# Side-chain changes in a minibinder against a Streptomyces anti-anti-sigma factor

The site on this Streptomyces anti-anti-sigma factor poses a mixed chemical problem: nonpolar side chains lie between acidic loop residues and a helical arginine. A binder has to cover this surface while accommodating charges of both signs. All structures and binding outcomes here are computed, not measured.

Target sequence: MPFLSQPGEPSEPRDPPGCAVLAMPDEIDFCNAAGLLPLIMAVVEQRRDTLRLLVLDLSTTRFMDSQGARLLTAVRRGLPGAARLRVVAVPGGLPSRVLELSGLRRDVPVHDDLAEALGAVSGAAGSRRPAGGGTAGSGTAA

Starting 89-residue minibinder: MSKKLRLEANGESMEVSEEDLDRIVRLIERRGYAVVFDVETGVVMVIPSYERLPDGTVKVRAAFVPNLSAEAFNYVDNNGNPSPVLIEQ

This is the structural model for those sequences.
Amino acid sequence: MPFLSQPGEPSEPRDPPGCAVLAMPDEIDFCNAAGLLPLIMAVVEQRRDTLRLLVLDLSTTRFMDSQGARLLTAVRRGLPGAARLRVVAVPGGLPSRVLELSGLRRDVPVHDDLAEALGAVSGAAGSRRPAGGGTAGSGTAA
Amino acid sequence: MSKKLRLEANGESMEVSEEDLDRIVRLIERRGYAVVFDVETGVVMVIPSYERLPDGTVKVRAAFVPNLSAEAFNYVDNNGNPSPVLIEQ
């Protein structure tokens, strides 16, 4: 019988170009927050020249305290100037509430799910970058 | 006349009345967490769970948050008396 496995079978897509998505642990507190920072920043450094968006995905995180909020602030400050930080958190969940109470939501966009964080929401953020109406069907000189 | 109980989190403690604890428990069960402001320290605690110990101590897991961006805390008890804690409704 012939071999069934072929090299080069399509693998599942990972991150979109220029994006890094990091799944955060179930809990973030004083016990682990300081150790997470260098791990996150190592990813940032490895992609320093190309990174445009870092997403920290807290959708499965059940607990986060002020040390977690400080971690997110430190990550934001450590990003290269071309890169932005976005966060995913379950609406109405504890991490989302901590981010609200800490005031971090004013500085860091928090999204309900990963698709929104990656820029699938066109109404607020991506208004002119993709296929704007002027180029797609017009052909007018303007 | 309310008996005061100890809430313990991360080696810190505070006193709460049985009435305040009952409110905290109900919020945890209804919403999944309670938000408690300690009037003396200005610390906000987000409390997802609790455990009553045999010695009368109530041990909680708490997310401590130092900033108070919300001003809608209710700082009096059900009888209108001042409370040492504010519990977000």

Each variant is made from the running best, initially the starting design, and compared with it.

## Val46Lys

Binder Val46, on strand 4, rests against target Leu94 and Val98. Checked in silico, Val46Lys looks like a major downgrade. No reliable binding pose emerges, plausibly because a long, charged side chain suits this nonpolar helix surface poorly.

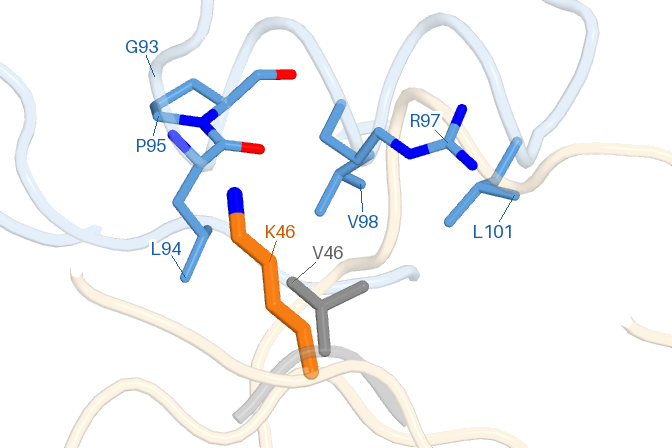
Val46Lys overlaid on the earlier pose near target Leu94, Arg97, Val98 and Leu101, with the old side chain gray, the new one orange and target residues blue. In every panel, a dashed line is a polar contact in that particular model; the text follows the consensus of the predictions, so the two can differ.

## Val46Leu

Val46Leu offers a larger nonpolar side chain to the same target pair, Leu94 and Val98. The model says it weakens the interface. The binder's placement becomes uncertain, suggesting that valine's compact shape matters as well as its hydrophobicity.

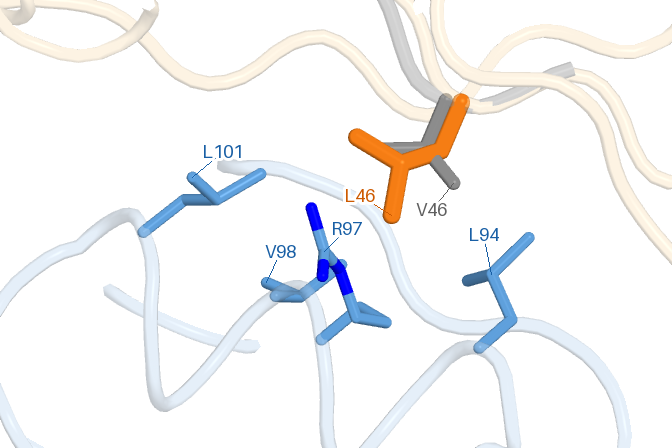
Val46Leu with target Leu94, Arg97, Val98 and Leu101.

## Glu88Asn

Binder loop residue Glu88 forms a salt bridge with target Arg97. The sequence containing Glu88Asn is predicted to bind far more loosely. Its pose is unresolved, but a shorter, neutral amide cannot supply the charge pairing, which probably contributes.

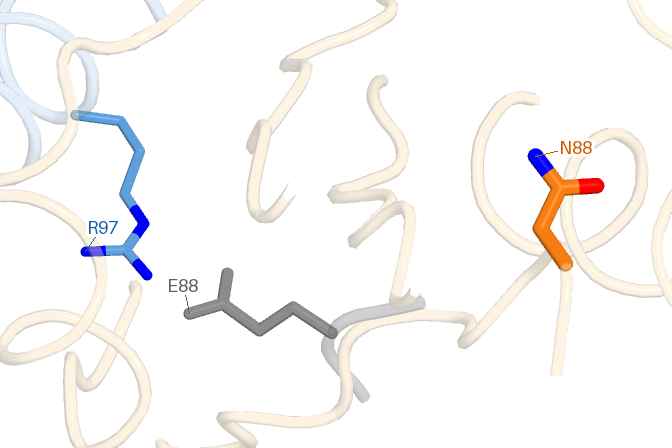
Glu88Asn overlaid on the earlier pose beside target Arg97.

## Arg61Trp

Binder Arg61, in a loop, makes salt bridges with target Glu27 and Asp29 and lies against target Phe63. In silico, Arg61Trp looks like a severe downgrade. No dependable complex results, and an aromatic ring apparently cannot make up for the lost positive charge.

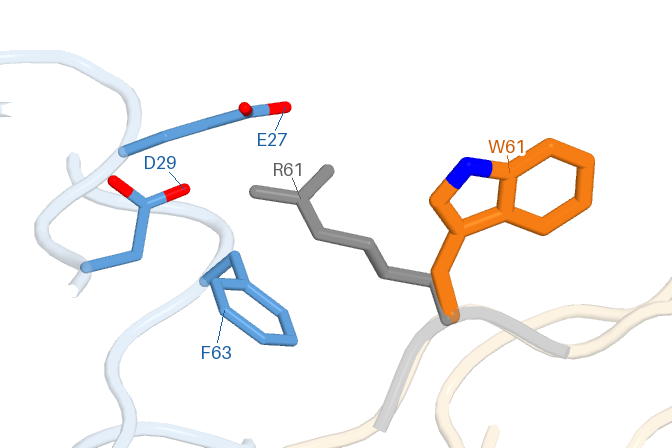
Arg61Trp overlaid on the earlier pose with target Glu27, Asp29 and Phe63.

## Arg61Leu

Arg61Leu puts an aliphatic group where arginine meets target Glu27, Asp29 and Phe63. The modelled interface weakens. New contacts cannot be assigned, and although leucine could in principle cover the ring, it offers the acids no partner.

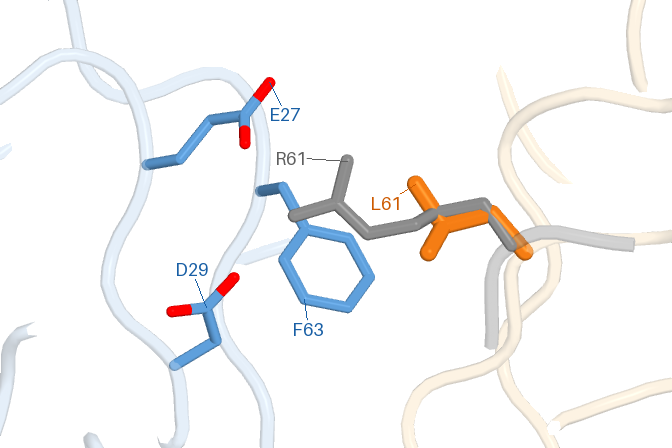
Arg61Leu with target Glu27, Asp29 and Phe63.

## Arg61Asn

Arg61Asn replaces the same link to the target's acids and Phe63 with a small polar residue. This sequence is expected to bind much more loosely. It has no well-defined pose, and polarity alone seems a poor substitute for arginine's charge and reach.

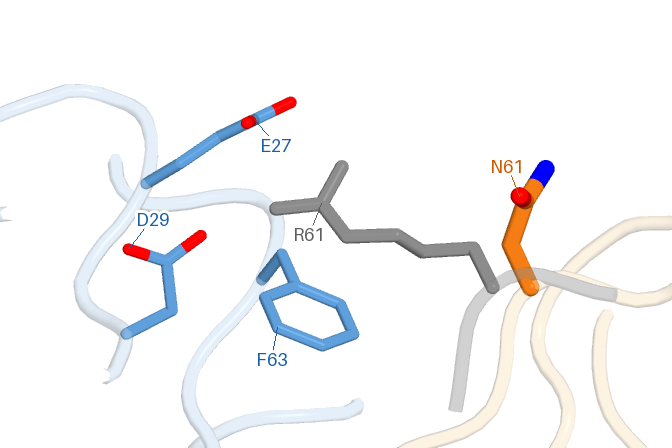
Arg61Asn overlaid on the earlier pose near target Glu27, Asp29 and Phe63.

## Val35Trp

Binder Val35, on strand 3, only grazes target Arg97 and Leu101. Checked computationally, Val35Trp appears to be a large step down. The binder cannot be placed reliably, perhaps because the indole needs more room than this position allows.

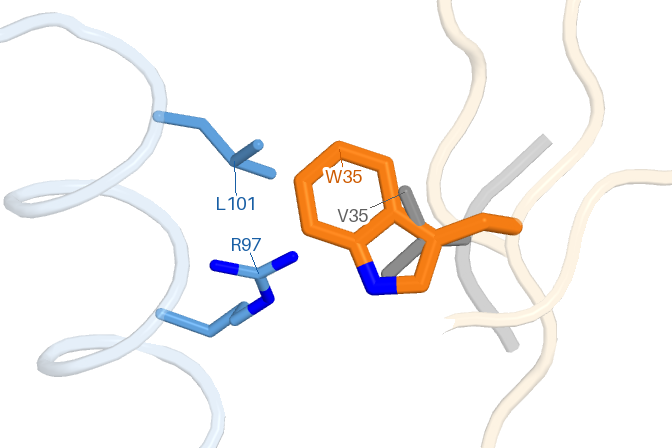
Val35Trp overlaid on the earlier pose beside target Arg97 and Leu101.

## Val46Asp

Val46Asp brings a short acid to the position facing target Leu94 and Val98. The model says it greatly weakens the interface. No clear pose remains, and burying a carboxylate is likely costly. Together with lysine and leucine, it points to a need for both compactness and hydrophobicity, so Val46 stays.

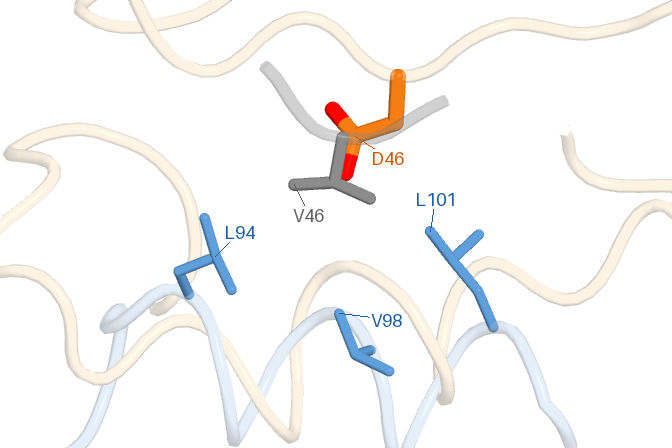
Val46Asp overlaid on the earlier pose with target Leu94, Val98 and Leu101.

## Ala62Arg

Binder loop residue Ala62 makes only marginal contact with target Phe63. With Ala62Arg, predicted binding is far looser. The complex is poorly defined, and the added bulk may disturb the loop more than any attraction to nearby target acids can repay.

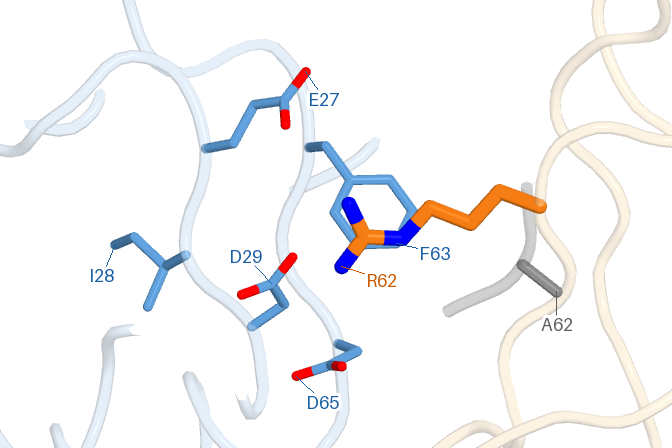
Ala62Arg overlaid on the earlier pose near target Glu27, Asp29, Phe63 and Asp65.

## Pro48Phe

Binder Pro48 sits in a loop against target Phe63 and Leu94. In silico, Pro48Phe looks like a substantial downgrade. No trustworthy pose is found. Proline's small ring and restricted backbone may provide a fit that phenylalanine cannot reproduce.

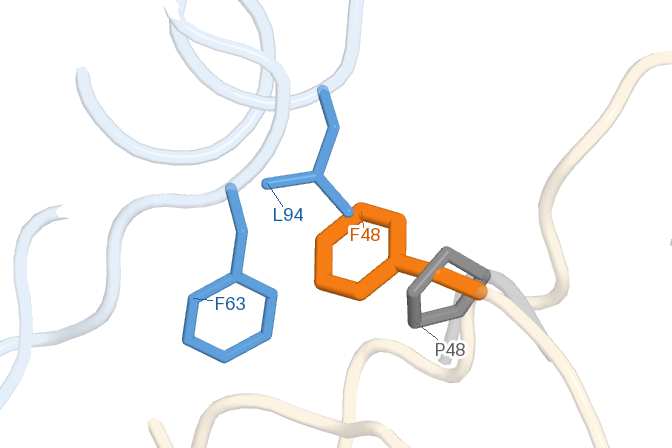
Pro48Phe overlaid on the earlier pose beside target Phe63 and Leu94.

## Met45Phe

Binder Met45, on strand 4, has no consistent contact with the target. According to the model, Met45Phe weakens the interface sharply. The pose becomes uncertain, and direct contacts do not explain why, although the ring might disturb the strand that carries Val46.

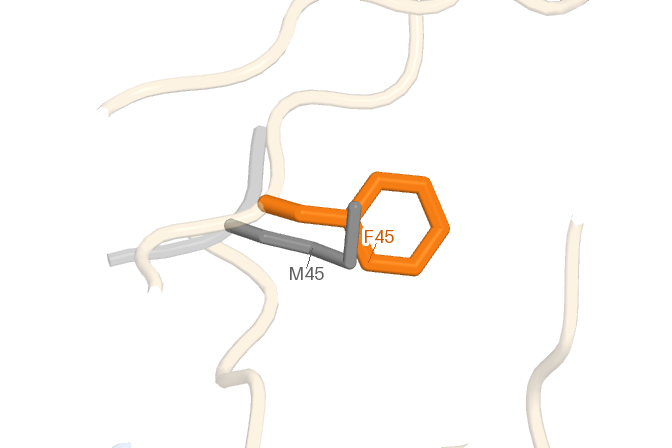
Met45Phe overlaid on the earlier pose, with no target residue close enough to draw.

## Val35Gln

Val35Gln places an amide where valine lightly brushes target Arg97 and Leu101. This sequence is computed to bind much more loosely. Its placement is unclear, but the similar result with tryptophan suggests that a small, β-branched residue suits this strand.

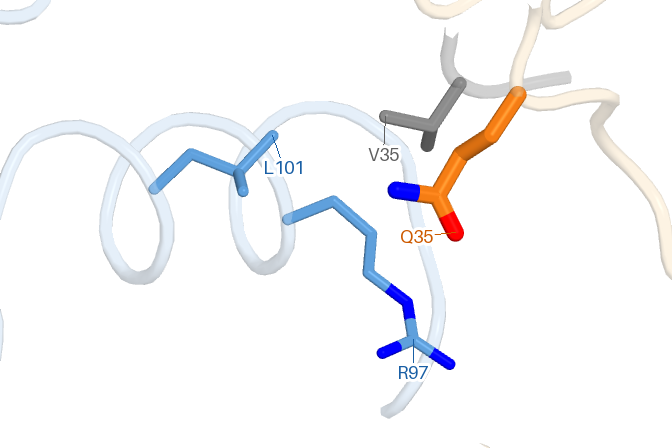
Val35Gln with target Arg97 and Leu101.

## Arg61His

Arg61His puts an imidazole in place of the arginine that engages target Glu27, Asp29 and Phe63. Checked in silico, it looks like a downgrade. The pose is again unsettled. Histidine is shorter and mostly neutral, so it probably shares the other replacements' inability to pair with the acids. The starting design remains the running best.

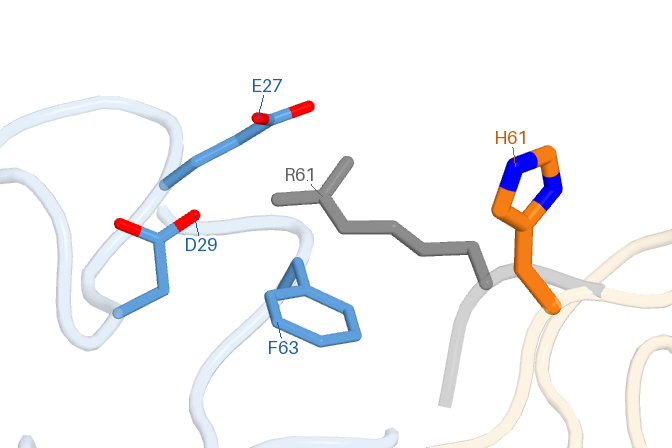
Arg61His overlaid on the earlier pose with target Glu27, Asp29 and Phe63.

## Val65Phe

Binder Val65, on strand 7, contacts target Val98, Leu101 and Ser102. The model says Val65Phe strengthens the interface, and this variant becomes the running best.

The ring lies against target Ser66, Val98 and Leu101. Elsewhere, binder Tyr33 gains a hydrogen bond to the backbone of target Gly92 and a contact with Gly93. The larger side chain likely fills the space between Ser66 and the nonpolar helix face more fully, and may adjust how the binder sits.

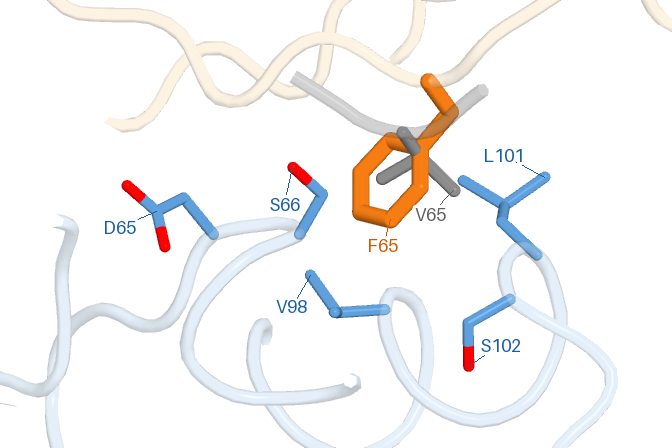
Val65Phe with target Asp65, Ser66, Val98, Leu101 and Ser102.

## Ala63Glu

Binder Ala63, on strand 7, fits against target Phe63 and Asp65. The sequence containing Ala63Glu is predicted to bind far more loosely than the running best, so alanine stays. No dependable pose results, plausibly because glutamate crowds a close contact and brings negative charge toward target Asp65.

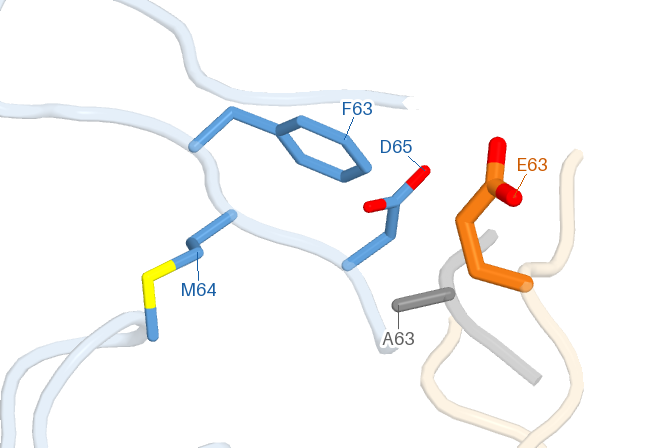
Ala63Glu with target Phe63, Met64 and Asp65.

## Glu88Gln

In the running best, binder Glu88 lies against target Arg97 and forms a salt bridge with it. In silico, Glu88Gln looks like a downgrade and is not kept. Gln88 makes no persistent target contact. Because glutamine nearly matches glutamate in size, lost charge is the likely cause, consistent with the asparagine variant.

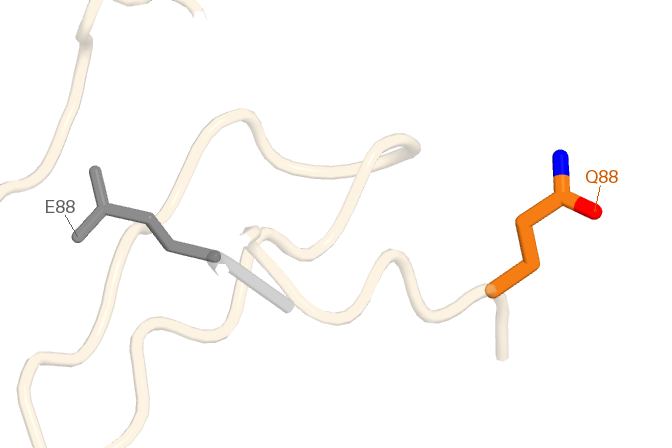
Glu88Gln with the earlier binder overlaid on the new pose and no target residue close enough to draw.

## Phe64Ile

Binder Phe64, on strand 7, hydrogen-bonds through its backbone to target Ser66 in the starting design, but only skims that residue in the running best. The model says Phe64Ile greatly strengthens the interface, and the change is carried forward with Val65Phe.

Ile64 touches Ser66 just as lightly, so contacts do not explain the gain. One possibility is that isoleucine, whose β-branching favors strands, steadies the segment presenting binder Ala63 and Phe65.

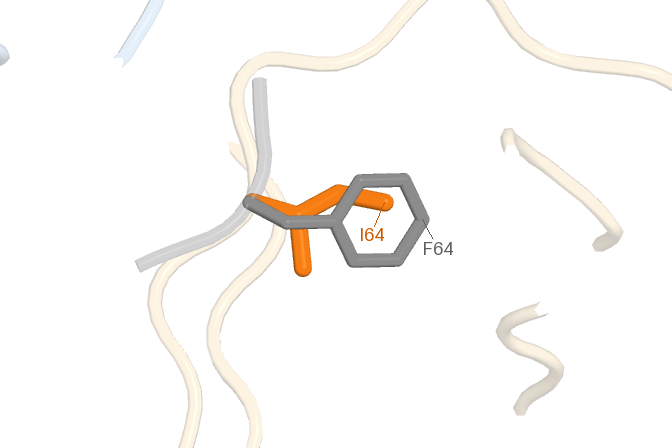
Phe64Ile, with no target residue close enough to draw.

## Phe73Ile

Binder loop residue Phe73 has no regular contact with the target. The sequence containing Phe73Ile is predicted to bind more tightly and becomes the running best.

Ile73 just reaches target Arg97, and the backbone of binder Ala72 gains a hydrogen bond to that arginine. Meanwhile, binder Ala63 loses its contact with target Phe63. The smaller side chain may let the loop settle closer to Arg97.

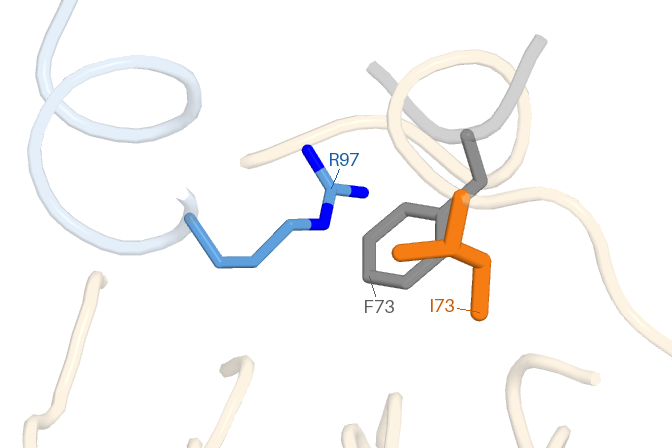
Phe73Ile with target Arg97.

## Val65Phe + Phe64Ile + Phe73Ile

The best design overall carries Val65Phe + Phe64Ile + Phe73Ile. Its predicted binding is far better than that of the starting design, and its interface is modelled with confidence.

Final sequence: MSKKLRLEANGESMEVSEEDLDRIVRLIERRGYAVVFDVETGVVMVIPSYERLPDGTVKVRAAIFPNLSAEAINYVDNNGNPSPVLIEQ

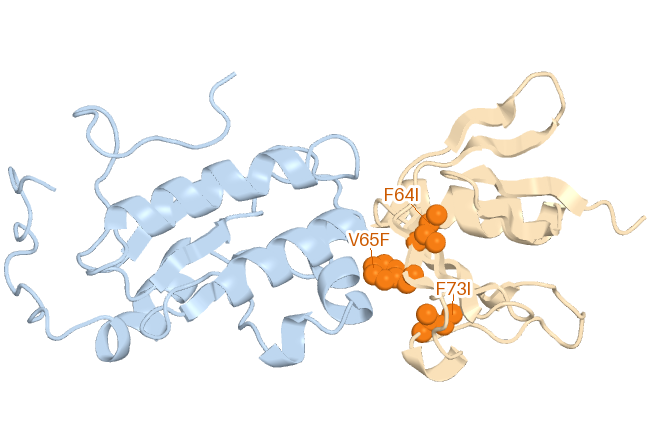
The whole final complex, with the target pale blue, the binder pale orange and the side chains of Val65Phe + Phe64Ile + Phe73Ile as orange spheres.

## What this target wants from a binder

The predictions favor a closely fitted nonpolar center. Binder position 65 does better with an aromatic ring, which in the final design covers target Ser66, Val98, Leu101 and Ser102. Compact residues suit the other close contacts: binder Val46 against target Leu94, Pro48 against target Phe63 and Leu94, and Ala63 against target Asp65. Binder Tyr33 meets target Gly92, Gly93, Leu94 and Arg97, and binder Leu68 meets target Leu101, though no variant tests either position.

Around that center, the predictions favor complementary charges, with binder Arg61 facing target Glu27 and Asp29, and binder Glu88 facing target Arg97, which also bonds to the binder's Ala72 backbone. They prefer isoleucine to phenylalanine at binder positions 64 and 73, so residues with little direct contact also deserve attention.

In the binder, they disfavor removing the charge at 61 or 88, adding charge at 46 or 63, and introducing the larger side chains tried at 35, 45, 46, 48 and 62.